A glutamate in a helix of the target meets a tyrosine, a proline, a phenylalanine and an arginine of the starting binder. The target is the GST N-terminal domain of the transcriptional regulator URE2 from Saccharomyces cerevisiae, and the binder is a 124-residue nanobody. All structures and outcomes here are computed predictions, untested by experiment.

Target sequence: EGYTLFSHRSAPNGFKVAIVLSELGFHYNTIFLDFNLGEHRAPEFVSVNPNARVPALIDHGMDNLSIWESGAILLHLVNKYYKET

Starting design: DVQLVESGGGLVQAGGSLRLSCAASGFTSSDYPLYWGRQAPGKGREWVSGISSNGDRTAYASSVKGRFTISRDNAKNTLYLQMNNLKPEDTALYYCARFGFIIVPGYVTRLYHWGQGTQVTVSS

Predicted starting complex, target first:
Amino acid sequence: EGYTLFSHRSAPNGFKVAIVLSELGFHYNTIFLDFNLGEHRAPEFVSVNPNARVPALIDHGMDNLSIWESGAILLHLVNKYYKET
Amino acid sequence: DVQLVESGGGLVQAGGSLRLSCAASGFTSSDYPLYWGRQAPGKGREWVSGISSNGDRTAYASSVKGRFTISRDNAKNTLYLQMNNLKPEDTALYYCARFGFIIVPGYVTRLYHWGQGTQVTVSS
Repeated sequence: EGYTLFSHRSAPNGFKVAIVLSELGFHYNTIFLDFNLGEHRAPEFVSVNPNARVPALIDHGMDNLSIWESGAILLHLVNKYYKET
Repeated sequence: DVQLVESGGGLVQAGGSLRLSCAASGFTSSDYPLYWGRQAPGKGREWVSGISSNGDRTAYASSVKGRFTISRDNAKNTLYLQMNNLKPEDTALYYCARFGFIIVPGYVTRLYHWGQGTQVTVSS
């Protein structure tokens, strides 16, 4: 249950996803990746998002489903909220 | 198996120099940023330096900036730390690390893979 958000400390799109997670009352934690040293390009993160970009989200309630692109993430969260309420 | 094996530690007088090496195996080291950390007696682990996968970017803790230089040789899967102007406060177990995280049901957390370390002792 819950979500993990992959983000960068200076990424506006990651901030938007965090706001929506909070406003919809979802529980989540955030993993910040060091883009200066290239953690976003490491194979572990590429397996979450093959485009090597943030934001990316894991939905733990859906067997660790990974979703990336801020628009796709936001649509997923809104649809999840509607289904649950 | 991810393995990181440090070497090059030893006893050195203050003001001296040492060069540490870290041999990486069990993964394609050129795909990863790599890091040096250290742990002084009775203290927690301290991040020391990091280097990007191709070596074009580096970062240093303020306590070592200007004295330590991180580098890598991707053809040899080896990470280096050149330590100059060593001080007694640099005495520590030095270890290299690789970026990672664990995805388990319910959460994700960062997990660096760490080597066993090599002891550096700086006498005054």

Numbering runs sequentially along each chain and follows no antibody scheme. The binder's recognition loops are CDR1, CDR2 and CDR3.

Trial 1 mutates Tyr32 to Asn and Tyr35 to His in the binder's CDR1. Tyr32 lies against the target's Ala42, Pro43 and Glu44, hydrogen-bonding to that glutamate, while Tyr35 touches target Leu37 and hydrogen-bonds to Glu39. What's the verdict on this pair?

Result: Unfavourable, with weaker predicted binding. No reliable bound arrangement emerges. The shorter side chains may fail to reach the glutamates, though neither mutation can be blamed alone.

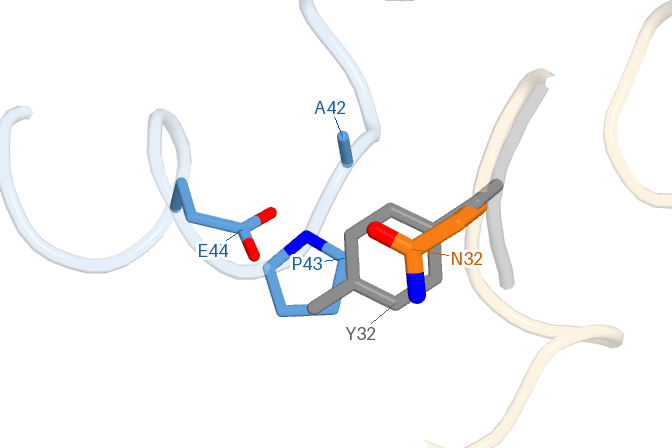
Binder Tyr32 to Asn beside target Ala42, Pro43 and Glu44, with the old side chain gray, the new one orange and target residues blue. In every panel, a dashed line is a polar contact in that particular model; only those that persist from model to model count as bonds in the text.

Trial 2 changes the binder's Pro33 to Ser in CDR1 and Val104 to Ile in CDR3. The proline rests on target Leu37 and Glu39, and the valine grazes target His60 and Asn64. Is this variant predicted to improve on the best design so far?

Result: No, it is a step backward. The binder cannot be placed with confidence. Losing proline's rigid ring may loosen CDR1, but the isoleucine could also contribute.

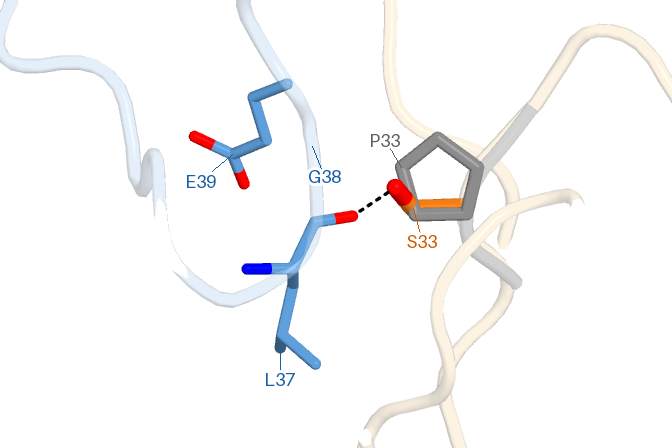
Binder Pro33 to Ser, with target Leu37, Gly38 and Glu39.

Trial 3 mutates Phe99 to Ile and Val108 to Leu in CDR3. Phe99 contacts target Leu33, Glu39 and Ala42. Val108 sits against target Thr4, Phe6 and Ile31, with a backbone hydrogen bond to Asn29. Do these mutations tend to improve or spoil binding?

Result: They probably spoil predicted binding. Ile99 keeps only target Glu39. Leu108 touches target Thr4 and makes backbone hydrogen bonds to Thr4, Asn29 and His60, but leaves Phe6 and Ile31. Binder Phe101 also trades target Phe45 and Val48 for Ile31. Lost hydrophobic packing may outweigh the new bonds.

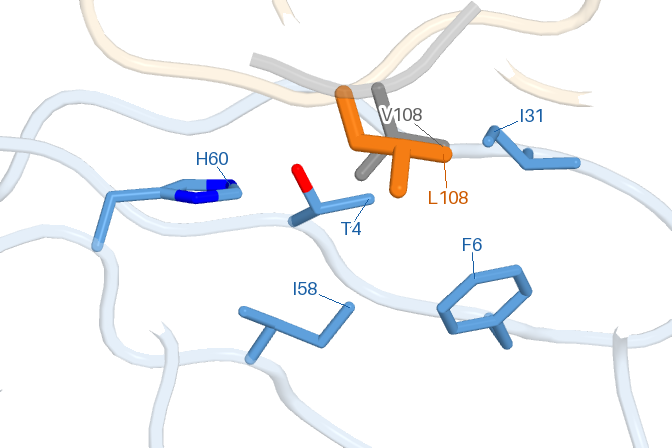
Binder Val108 to Leu, with target Thr4, Phe6, Ile31, Ile58 and His60.

Trial 4 changes the binder's Pro33 to Ala and Phe101 to Leu. The proline touches target Leu37 and Glu39, while Phe101, in CDR3, lies among target Phe6, Glu44, Phe45 and Val48. Should this pair be avoided?

Result: Not necessarily; it is predicted to be neutral, and it is not carried forward. Ala33 keeps only target Leu37, and Leu101 keeps the old ring's partners except target Val48. The mutations could each be harmless, or their effects could cancel.

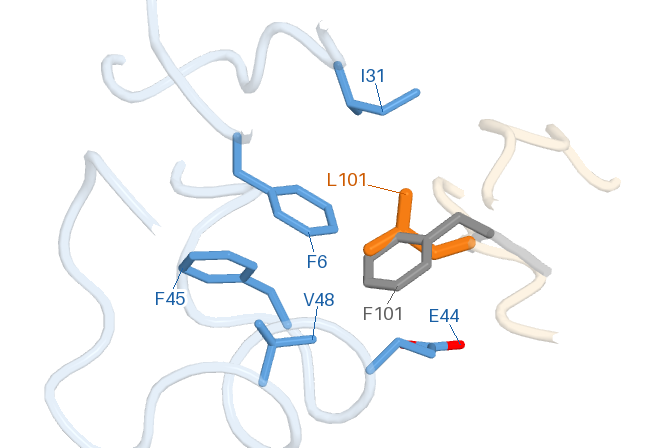
Binder Phe101 to Leu, with target Phe6, Ile31, Glu44, Phe45 and Val48.

Trial 5 mutates Arg57 to Gln in CDR2, where the arginine leans on Asn36 in a target loop. What consequence does this have for binding?

Result: Predicted binding probably becomes weaker. Gln57 only brushes target Asn36 and Leu37, and among other shifts, binder Ile103 leaves target Ile58. Glutamine may be too short to lie along the loop as arginine does.

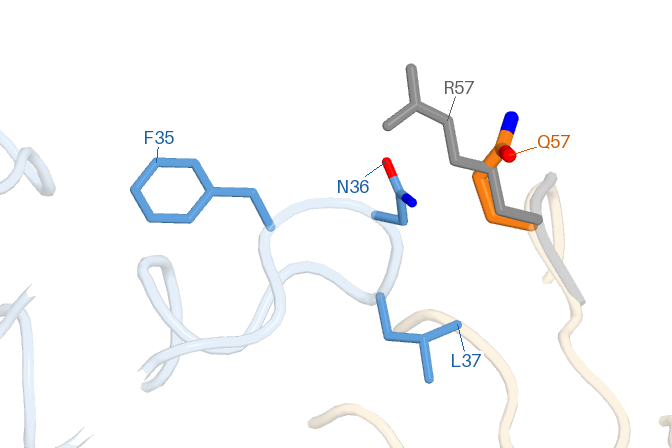
Binder Arg57 to Gln, with target Phe35, Asn36 and Leu37.

Trial 6 changes only the binder's Pro33 to Ala, replacing the ring that meets target Leu37 and Glu39. What's the verdict on this mutation by itself?

Result: Unfavourable, with weaker computed binding and no dependable placement on the target. Proline probably supplies both a packing surface and a backbone constraint. This suggests that Leu101 compensates for the alanine in trial 4.

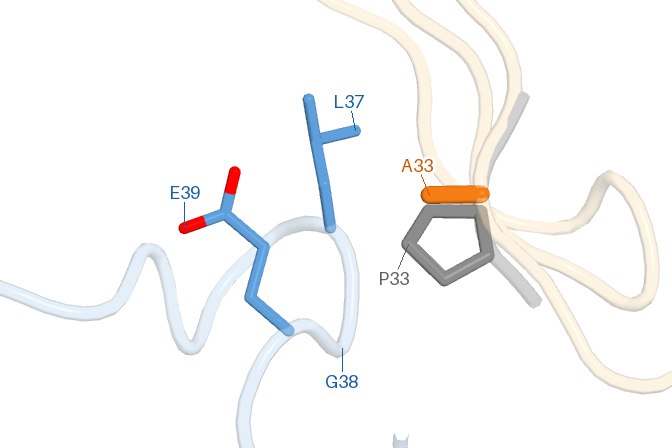
Binder Pro33 to Ala, with target Leu37, Gly38 and Glu39.

Trial 7 combines the binder's Pro33 to Ser with Tyr112 to Leu. The proline sits on target Leu37 and Glu39, while the CDR3 tyrosine just reaches that glutamate. Is this variant predicted to be an improvement on the best design so far?

Result: No, it loses ground. Ser33 hydrogen-bonds to the backbone of target Leu37, and Leu112 has no lasting contact. Among other shifts, binder Tyr32 loses target Ala42 and binder Phe99 loses target Leu33. The new bond seems a poor substitute for proline's packing, although Leu112 may share the blame.

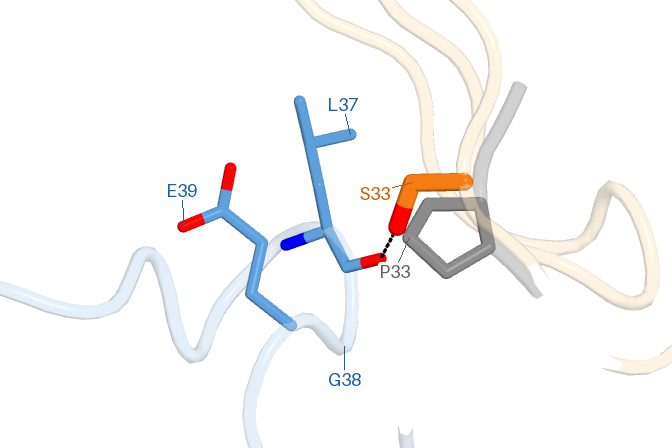
Binder Pro33 to Ser, beside target Leu37, Gly38 and Glu39.

Trial 8 mutates the binder's Arg57 to Leu and Pro105 to Ser. The arginine rests against target Asn36, and the proline, in CDR3, skims target Asn64. Does this pair tend to help or harm binding?

Result: It probably harms modelled binding. Leu57 still meets target Asn36, while Ser105 has no stable partner. Binder Tyr32 loses target Ala42, and binder Pro33 loses target Leu37. Either mutation might act indirectly, by changing how CDR1 sits.

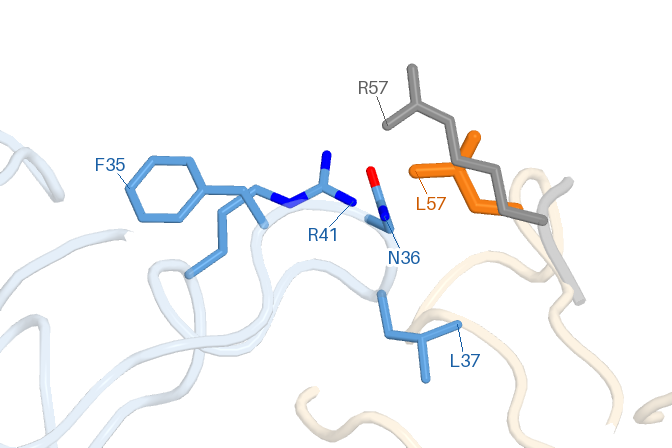
Binder Arg57 to Leu, with target Phe35, Asn36, Leu37 and Arg41.

Trial 9 changes only the binder's Pro105 to Thr, at its glancing contact with target Asn64. Should this mutation be avoided?

Result: Not necessarily; predicted binding is about the same, and the starting design remains the best design so far. Thr105 makes no persistent contact, suggesting that this proline has little interaction to lose.

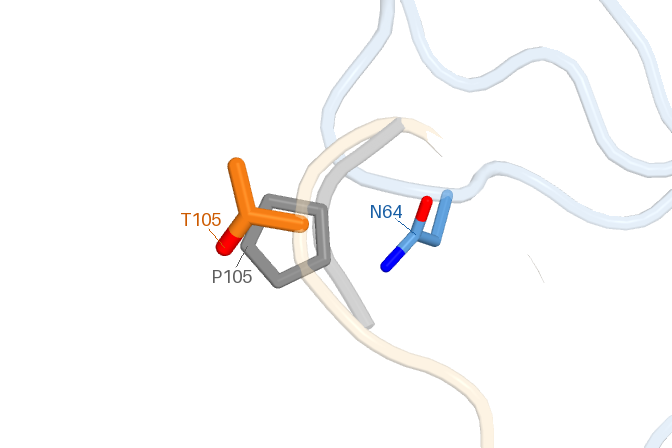
Binder Pro105 to Thr, with target Asn64.

Trial 10 mutates the binder's Phe101 to Leu alone. The ring lies between Phe6 on a target strand and Glu44, Phe45 and Val48 on a target helix. What does this mutation do to binding?

Result: Predicted binding becomes stronger, and this is now the best design so far. Leu101 retains target Phe6, Glu44 and Phe45 and exchanges Val48 for Ile31. A smaller, branched side chain may fit this largely hydrophobic patch more comfortably, which is consistent with it offsetting Ala33 in trial 4.

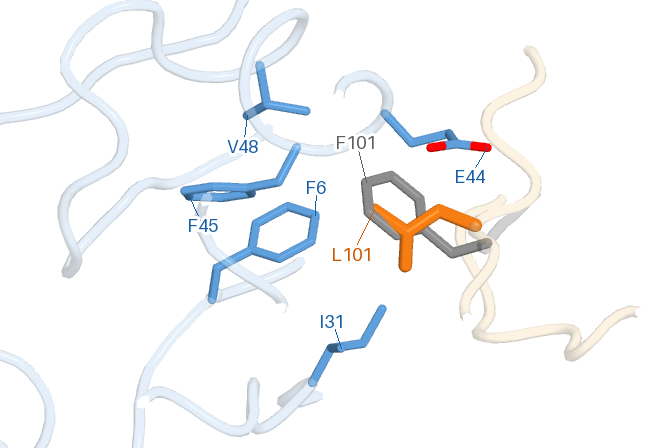
Binder Phe101 to Leu, among target Phe6, Ile31, Glu44, Phe45 and Val48.

Trial 11 adds Val104 to Thr and Tyr107 to Gly, both in CDR3, to the Leu101 design. There, Val104 makes a backbone hydrogen bond to target Asn64, and Tyr107 lightly touches target His60. What's the verdict on these two?

Result: Favourable: predicted binding improves, and both are carried forward. Thr104 keeps the backbone bond, Gly107 grazes target Thr4 and His60, and binder Tyr112 loses a hydrogen bond to target Glu39. These contacts don't explain the gain. Shedding a bulky, little-used ring or adding polarity at 104 might suit the loop.

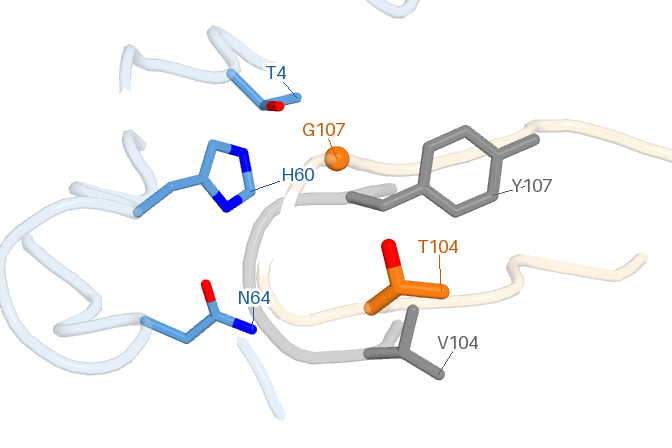
Binder Val104 to Thr and Tyr107 to Gly, with target Thr4, His60 and Asn64.

Trial 12 mutates Leu111 to Phe, at a CDR3 position without consistent target contact. Is this variant predicted to surpass the best design so far?

Result: No, the two are roughly equal, and leucine stays. Phe111 finds no steady partner either, so its added bulk presumably falls outside the interface.

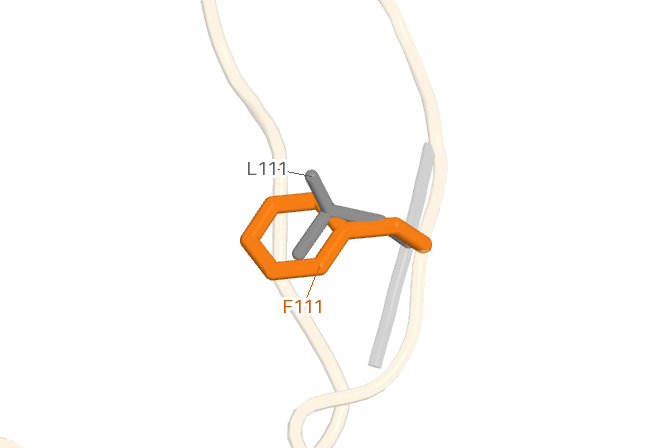
Binder Leu111 to Phe, with no target residue near enough to be drawn.

Trial 13 changes the binder's Phe99 to His, where the ring meets target Leu33, Glu39 and Ala42. Does this mutation tend to improve or spoil binding?

Result: It is predicted to spoil it, so phenylalanine stays. His99 touches and hydrogen-bonds to target Glu39 but gives up Leu33 and Ala42. Binder Tyr112 regains its bond to that glutamate, yet binder Leu101 loses target Phe6 and Phe45. Ile99 loses the same partners as His99, suggesting that a large nonpolar ring is needed to span them.

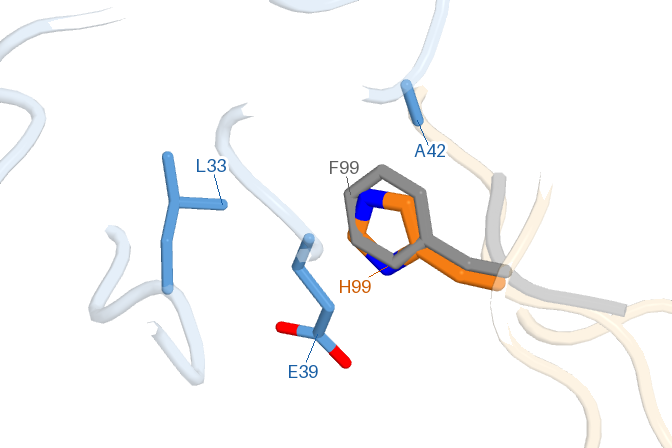
Binder Phe99 to His, with target Leu33, Glu39 and Ala42.

Trial 14 mutates Gly106 to His and Gly107 to Ser in CDR3. Both glycines brush target His60, and Gly107 also skims target Thr4. What consequence does this pair have for binding?

Result: Computed binding becomes stronger, and both mutations are kept. Each new residue only grazes target His60, so contacts offer no clear explanation. Replacing adjacent glycines may make the loop less floppy, though neither mutation can be credited alone.

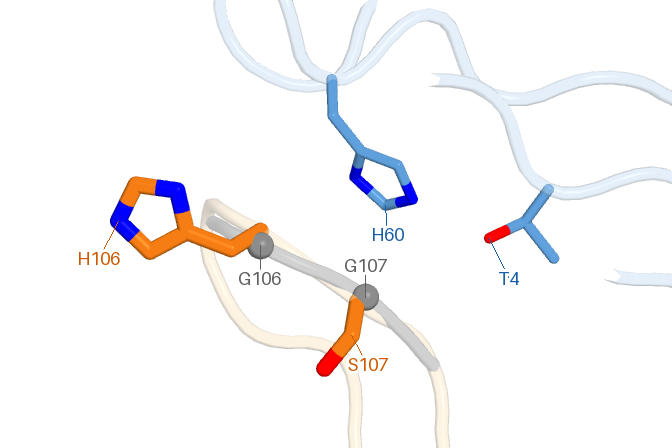
Binder Gly106 to His and Gly107 to Ser, with target Thr4 and His60.

The overall best design comes from trial 14 and carries Phe101 to Leu, Val104 to Thr, Gly106 to His and Tyr107 to Ser. It is predicted to bind far better than the starting design, with moderate confidence in the modelled interface.

Final design: DVQLVESGGGLVQAGGSLRLSCAASGFTSSDYPLYWGRQAPGKGREWVSGISSNGDRTAYASSVKGRFTISRDNAKNTLYLQMNNLKPEDTALYYCARFGLIITPHSVTRLYHWGQGTQVTVSS

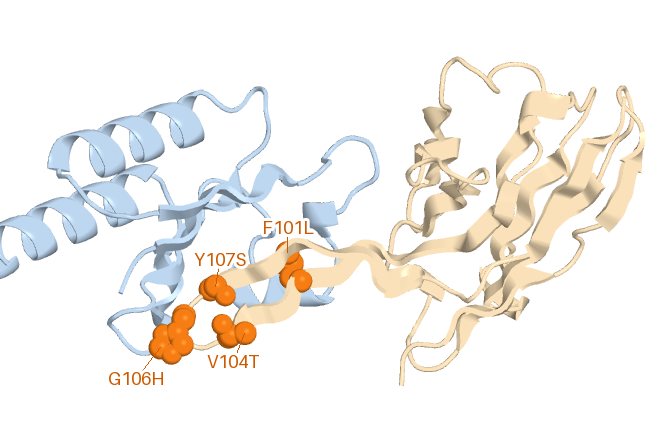
The whole final complex, with the target pale blue, the binder pale orange and side chains that differ from the start as orange spheres.

What does this target want from a binder? The predictions favour polar partners for its glutamates, set among hydrophobic contacts. Target Glu39 takes a hydrogen bond from binder Tyr35 and a salt bridge from binder Arg110, while target Glu44 takes the same from binder Tyr32 and Arg98. The tyrosines are tested only together, and the case for these arginines rests on modelled contacts alone.

For packing, the predictions favour the binder's rigid Pro33 against target Leu37, its aromatic Phe99 across target Leu33 and Ala42, and its branched Leu101 beside target Phe6 and Phe45. Less certainly, they favour the binder's compact Val108 on the target's strands and its long Arg57 at target Asn36. Near target His60 and Asn64, they prefer the binder's polar Thr104, His106 and Ser107 in combination, while single mutations at binder positions 105 and 111 make little difference. They argue against giving up Pro33 or Phe99, even when the replacement offers a new hydrogen bond.